Side chains at the interface of a GemA minibinder

The starting design is a helical minibinder of 64 residues that sits against the N-terminal region of its target, the GemA protein from Spirochaetales. All structures and binding outcomes here come from computation, and none is an experimental measurement.

Target sequence: MKNQRQKFIRLIHVAKKNIGLSDEDYRVVLEGAVGKNSCSEMNIAELEKVCKTLKRLSFRPNRLTVSDIEVGSANWEQINYIKGLWCKVARVKTDRALNSFIYRITSVRHLRFLTVGSAQKVIVALKKMEGSL

Starting design: SPSYYERQLELLEDALEEGGVDEDEIDKFYDDSGEAIDKAAELAEEDPDKALSFYKEFIKKANQ

A model of the two together, with the target as the first chain:
């Protein structure tokens, strides 16, 4: 049976996979949550906080809450850039259409819940669409 | 219930422990590369000896 430390680290990596974070963006989320970029250097309380943070950022159909966006949040510049690109490329410019697009790429259901990494993935996808205009 | 990926990670951890890899080494492996973890977890589901061999090769290359 695995100890509590290994259980938290495993669940953290499950959440990282579900969110779709790159290694670089994952470390940014860790730094934002607890000020460290390596789980092997964290105590149990820090690991639990990271696990909760990533689970709140993990987007599942039907269950994402607004409070999940407070930690590891995409900065305002990324959010505004996404909105601007969406206005250029989308035929349907509603918030619902944007959030559906975001969900397809990142499994994050709402723009407000993007992290730095998942926001970068959305930006890359939108820039590809812009280049095809 | 646990995700399919979570089950693969459990199998990976079991394979490494059976091969004598301690908890601190496993924790550091998780910190290294998400791509390496994904590959090792996939191999552990197929055959735990393949996962252990992959890990040993990965650590050998990392120490060069």
């Amino acid at each position: 049976m695995k100890n509590q430390r290994q259980k938290f680290i495993r669940l953290i990596h499950v959440a990282k996979k579900n969110i779709g974070l790159s290694d670089e963006d994952y470390r940014v989320v860790l730094e934002g949550a607890v000020g460290k970029n390596s789980c092997s250097e964290m105590n149990i309380a820090e690991l639990e906080k990271v696990c909760k943070t990533l689970k709140r950022l993990s987007f599942r159909p039907n269950r994402l809450t607004v409070s999940d966006i407070e930690v590891g949040s995409a900065n305002w510049e990324q959010i505004n850039y996404i909105k601007g690109l969406w206005c250029k490329v989308a035929r349907v410019k509603t918030d619902r259409a944007l959030n559906s697009f975001i969900y397809r790429i990142t499994s994050v259901r709402h723009l407000r819940f993007l992290t730095v990494g998942s926001a970068q993935k959305v930006i890359v996808a939108l820039k590809k669409m812009e280049g095809s205009l | 219930s646990p995700s399919y990926y979570e089950r693969q990670l459990e199998l990976l951890e079991d394979a490494l422990e059976e091969g004598g890899v301690d908890e601190d080494e496993i924790d550091k492996f998780y910190d290294d590369s998400g791509e390496a973890i994904d590959k090792a977890a996939e191999l552990a589901e197929e055959d735990p000896d393949k996962a252990l061999s992959f890990y040993k090769e990965f650590i050998k290359k990392a120490n060069q």

On the binder's first helix, Tyr5 lies against target Val14 and Lys17, while Glu6, Leu9, Glu10 and Glu13 surround target Arg10. On the second, Asp27 pairs with target Arg5, Tyr30 rests on target Ile9 and His13, and Asp31 meets target Ser38 to Ser40. The third brings Gly34 to target Asp23 and Asp38 to target Lys17.

Each step alters the reference, the best design so far, and is compared with it. Substitutions carry forward only when the variant becomes the new reference.

What does D31S do in the binder's second helix?

Prediction: D31S gives a poorer predicted binder. Serine keeps the hydrogen bonds to target Arg27, Ser38 and the Ser40 backbone, but loses the aspartate's packing and its bonds to the Cys39 backbone and Ser40 side chain. A hydroxyl probably cannot satisfy this site as fully as a carboxylate. Elsewhere, binder Tyr30 gains contact with target Arg10, and binder Gly34 lets go of target Asp23.

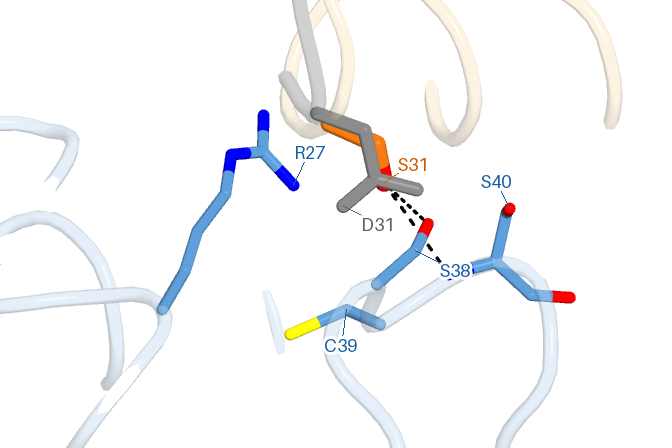
D31S is shown with the old side chain in gray, the new one in orange, and target Arg27, Ser38, Cys39 and Ser40 in blue. Throughout, dashed lines are the polar contacts of just the one model drawn; some don't hold up in repeat predictions, and the text doesn't count them.

What if D27L and Y30L place leucines on the second helix?

Prediction: The variant is a far poorer predicted binder, with no reliable placement on the target. Leucine cannot form the salt bridge from binder Asp27 to target Arg5, and it lacks the ring that binder Tyr30 lays against target Ile9 and His13. Either loss could be responsible.

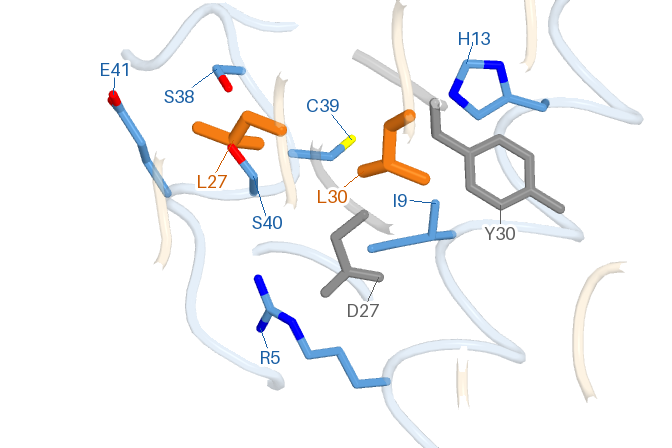
D27L and Y30L are overlaid on the reference pose near target Arg5, Ile9, His13 and Ser40.

How does the charge reversal D31K fare?

Prediction: D31K makes a much poorer predicted binder, and its pose is uncertain. Binder Asp31 accepts hydrogen bonds from the backbone of target Cys39 and Ser40. Lysine's side chain cannot do this, and its positive charge may be unwelcome near target Arg27.

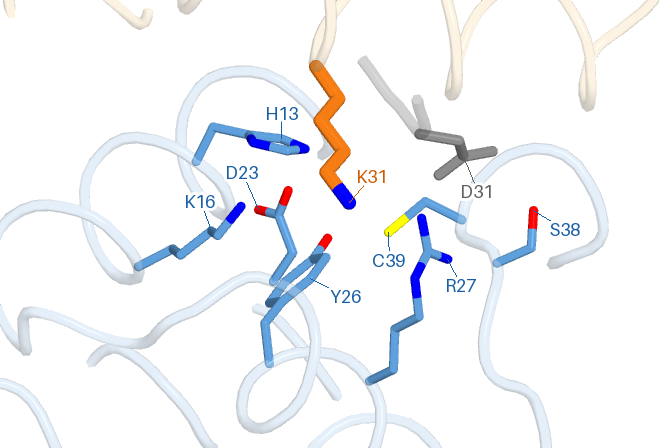
D31K is overlaid on the reference pose near target Arg27, Ser38 and Cys39.

What happens with Y5Q and E13P in the first helix?

Prediction: This is a far poorer predicted binder that finds no dependable pose. Glutamine removes the aromatic surface facing target Val14 and Lys17. Proline removes a salt bridge to target Arg10 and tends to disrupt helices. The step does not separate these effects.

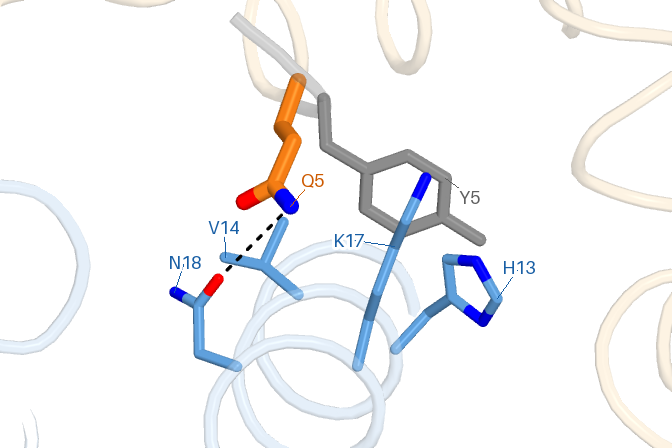
Y5Q is shown with target His13, Val14, Lys17 and Asn18.

And with S3D and Y5F on the same helix?

Prediction: The pair yields a much poorer predicted binder, without a trustworthy pose. Binder Ser3 only grazes target Val14, and phenylalanine retains the ring that meets target Val14 and Lys17. The old contacts do not explain so large a drop.

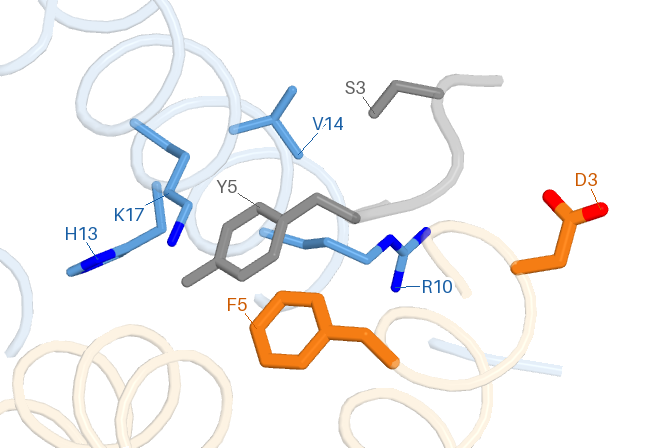
S3D and Y5F are superimposed on the reference pose beside target Arg10, His13, Val14 and Lys17.

What comes of replacing tyrosines through Y5N and Y30L?

Prediction: The result is a far poorer predicted binder whose position is unresolved. The first helix loses its ring against target Val14 and Lys17, and the second its ring against target Ile9 and His13. Smaller side chains may cover these patches less well, though neither substitution is tested alone.

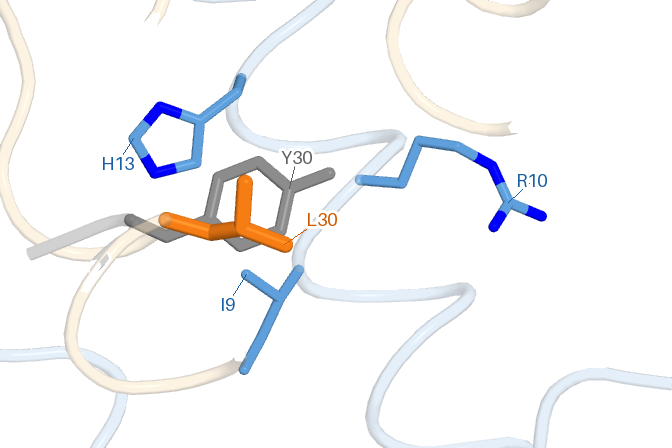
Y30L is superimposed on the reference pose beside target Ile9, Arg10 and His13.

What is the effect of E23Q, at the start of the second helix?

Prediction: E23Q gives a better predicted binder and becomes the reference. The glutamate's hydrogen bond to target Asn3 gives way to one from glutamine to target Gln6, and binder Pro2 now rests against target Asn18. An amide can both donate and accept hydrogen bonds, which may suit this neutral polar patch.

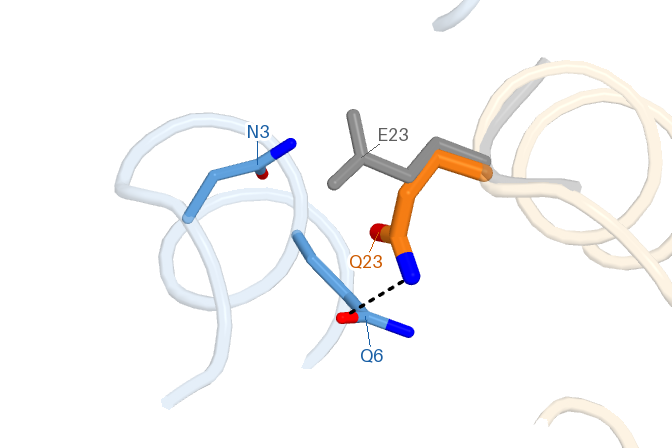
E23Q is shown with target Asn3 and Gln6.

With binder Gln23 in place, what do Y30I and D31Q do?

Prediction: They produce a much poorer predicted binder with no settled pose. Isoleucine puts a branched side chain where a flat ring meets target Ile9 and His13. Glutamine offers a longer, uncharged group to target Ser38 to Ser40. Both changes could disturb the second helix's fit.

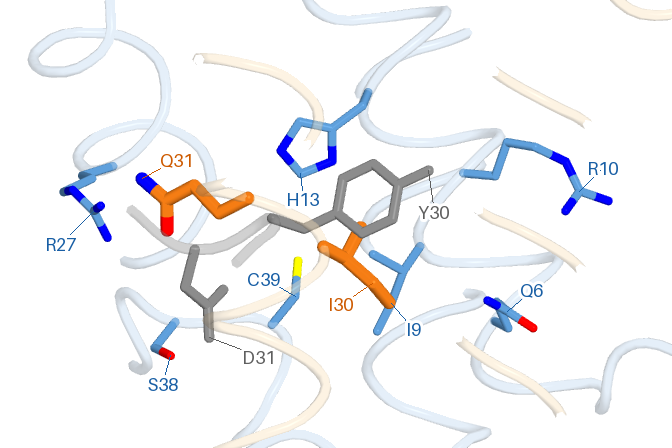
Y30I and D31Q are laid over the reference pose near target Ile9, His13, Arg27, Ser38 and Cys39.

What does G34Q do in the third helix?

Prediction: The G34Q variant is a far poorer predicted binder and cannot be placed reliably. The backbone of binder Gly34 comes close enough to hydrogen bond with target Asp23, so there is probably little room for an added side chain.

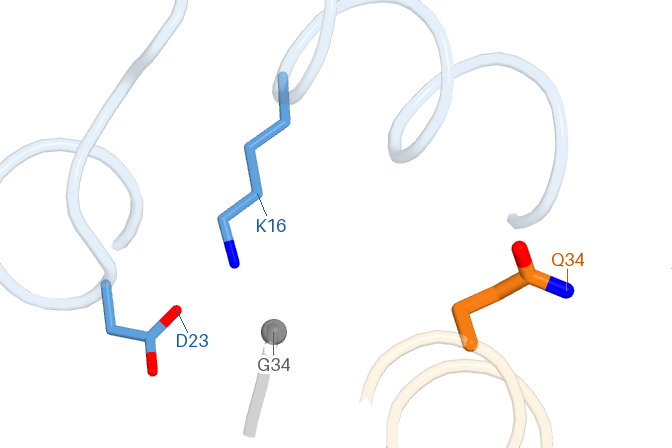
G34Q is laid over the reference pose near target Lys16 and Asp23.

How do the hydrophobic swaps L9F and Y30I turn out?

Prediction: Together they make a much poorer predicted binder, its pose in doubt. Phenylalanine may crowd the spot where binder Leu9 touches target Arg10, while isoleucine removes the ring against target Ile9 and His13. The share due to each is unknown.

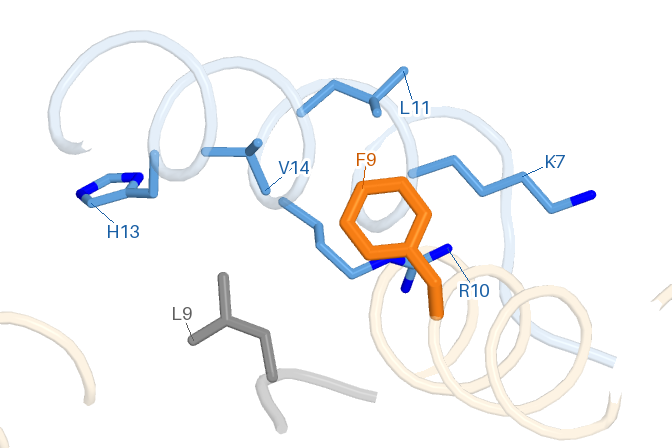
L9F is overlaid on the reference pose beside target Lys7, Arg10, Leu11 and Val14.

What about L9E in the first helix with Q23T in the second?

Prediction: This combination is a far poorer predicted binder and lacks a convincing pose. Glutamate could in principle pair with target Arg10, but it gives up leucine's nonpolar surface. Threonine may be too short to reach target Gln6 as glutamine does.

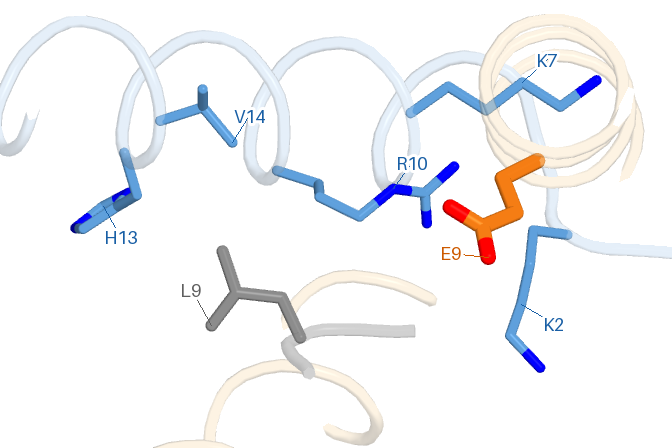
L9E is overlaid on the reference pose beside target Lys7, Arg10 and Val14.

What follows when E10Y and G34Y introduce tyrosines?

Prediction: A much poorer predicted binder results, with no clear seat on the target. E10Y removes a salt bridge to target Arg10, and G34Y adds a large ring where the binder backbone approaches target Asp23. Crowding would agree with G34Q, although E10Y may contribute.

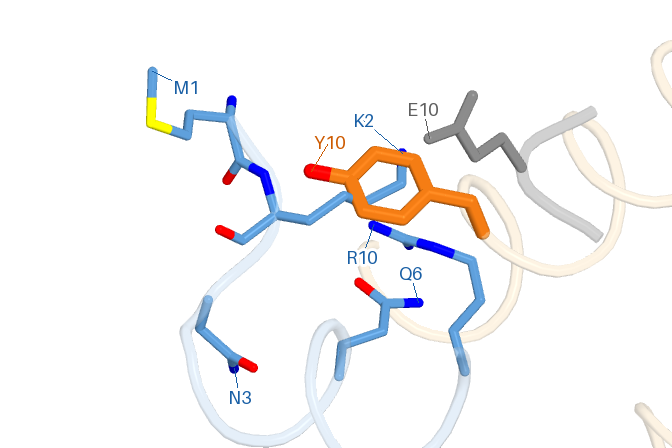
E10Y is superimposed on the reference pose near target Lys2, Asn3, Gln6 and Arg10.

How does G34E fare on its own?

Prediction: G34E is a far poorer predicted binder, again without a reliable pose. Glutamate may repel target Asp23, the glycine's hydrogen bond partner. Since neutral glutamine also does badly here, lack of space is the simpler inference.

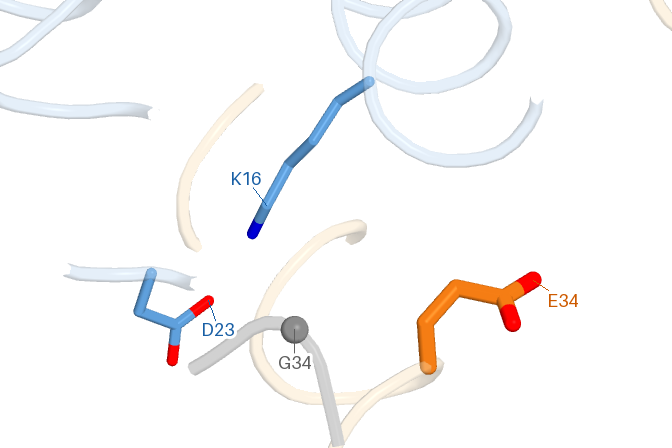
G34E is superimposed on the reference pose near target Lys16 and Asp23.

What happens when D31E is joined by P48K in the fourth helix?

Prediction: The variant is a poorer predicted binder, and its pose shifts. Binder Glu31 forms a salt bridge with target Arg27 in place of the aspartate's network at target Ser38 to Ser40, suggesting that length matters as well as charge. Binder position 48 has no persistent contact before or after, though an indirect effect is possible.

In the shifted pose, binder Ser3 and Tyr4 reach target Gly72 to Ala74. Binder Pro2 leaves target Asn18, and the backbones of binder Tyr30 and Asp32 lose their bonds to target His13 and Arg27, respectively.

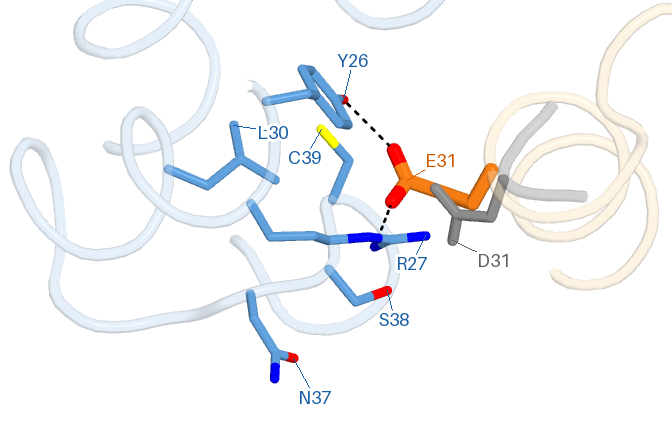
D31E is shown with the earlier binder laid onto the new pose, near target Tyr26, Arg27, Ser38 and Cys39.

What do E6V in the first helix and D38N in the third do together?

Prediction: They give a much poorer predicted binder of uncertain placement. Valine is shorter than the glutamate lying along target Arg10 and Val14, and asparagine cannot keep the salt bridge to target Lys17. Both remove negative charge opposite a basic surface, a plausible cost.

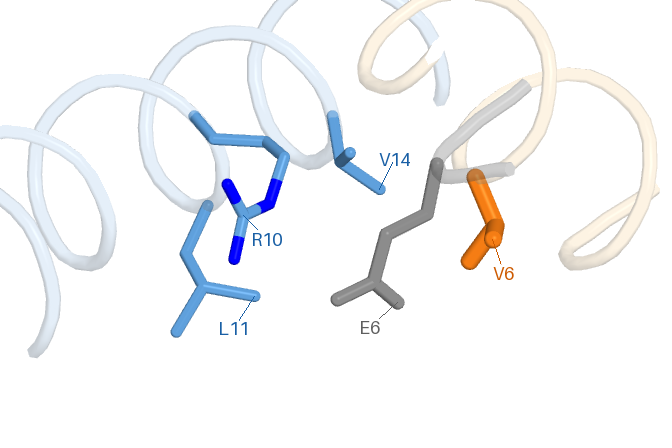
E6V is laid over the reference pose beside target Arg10, Leu11 and Val14.

What is the outcome of D31H?

Prediction: D31H makes a far poorer predicted binder, with no dependable pose. Histidine's bulky, mostly neutral ring probably cannot reproduce the compact carboxylate's hydrogen bonds to target Ser38, Cys39 and Ser40.

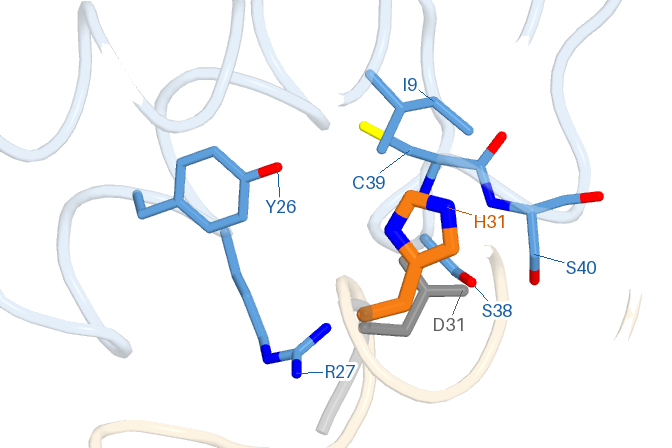
D31H is laid over the reference pose beside target Arg27, Ser38, Cys39 and Ser40.

How do D22S in a loop and I37L in the third helix fare?

Prediction: The pair is a better predicted binder, and both substitutions join the reference. Binder Leu37 nestles against target His13, whereas isoleucine has no lasting contact. Binder position 22 makes none in either form. The new packing may outweigh the loss of backbone bonds from binder Asp32 and Gly34 to target Arg27 and Asp23, but D22S could also help indirectly.

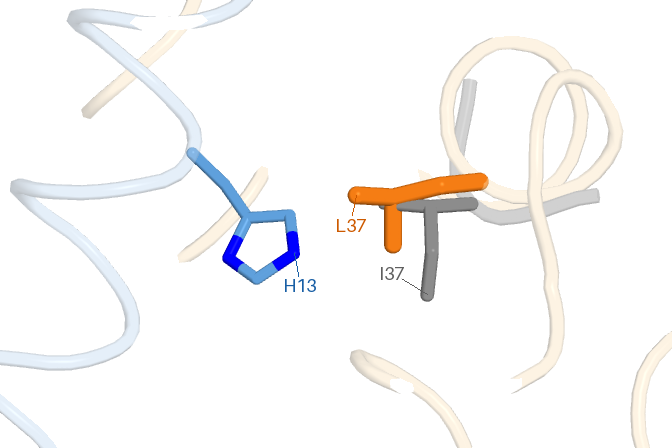
I37L is shown with target His13.

What comes of E10Q in the first helix with D32T in the loop after the second?

Prediction: This variant is a better predicted binder and becomes the reference. Binder Gln10 still lies against target Arg10 but without the salt bridge, and binder Thr32 brushes target Arg27, where aspartate has no steady contact. Binder Gly34 regains its bond to target Asp23, while binder Asp31 loses its packing against target Ser40. The loop may settle more favorably, but the contacts single out neither substitution.

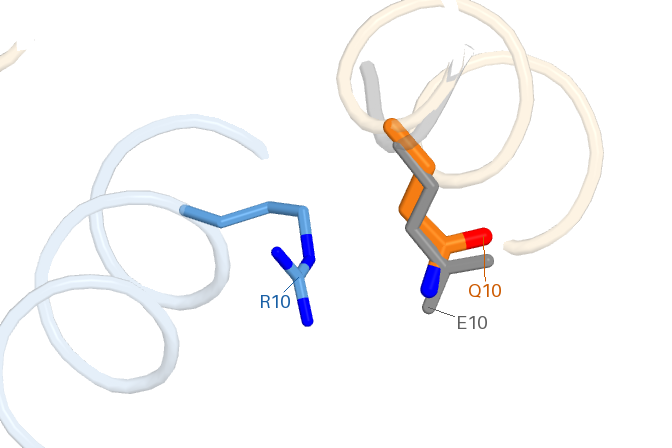
E10Q is shown with target Arg10.

The best design overall carries E10Q, D22S, E23Q, D32T and I37L. It is a far better predicted binder than the start, with a confidently modelled interface.

Final design: SPSYYERQLQLLEDALEEGGVSQDEIDKFYDTSGEALDKAAELAEEDPDKALSFYKEFIKKANQ

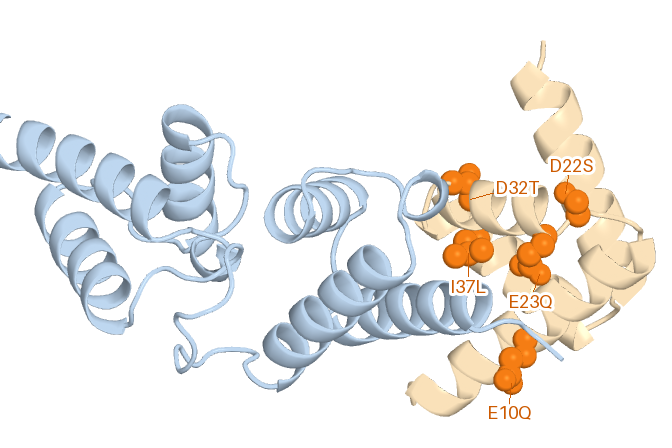
The whole final complex is shown with the target in pale blue, the binder in pale orange and the side chains that differ from the start as orange spheres.

What does this target want from a binder?

The predictions favor acidic side chains facing the target's basic ones: binder Glu6 and Glu13 at target Arg10, binder Asp14 and Glu17 at target Lys2, binder Asp27 at target Arg5, and binder Asp38 at target Lys17. Charge is not needed everywhere, since glutamine is preferred to glutamate at binder position 23, and the best design is also neutral at 10, 22 and 32. Binder Tyr5, Leu9, Tyr30 and Leu37 supply aromatic and aliphatic packing along the target helix from Ile9 to Lys17, although the evidence for each comes from paired substitutions.

The clearest predicted preferences are aspartate at binder position 31, for its hydrogen bonds around target Cys39 and Ser40, and glycine at 34, for its close approach to target Asp23. The predictions argue against resizing or recharging that aspartate, putting a bulky residue in place of that glycine, replacing the interface tyrosines, or placing proline in the middle of the first helix.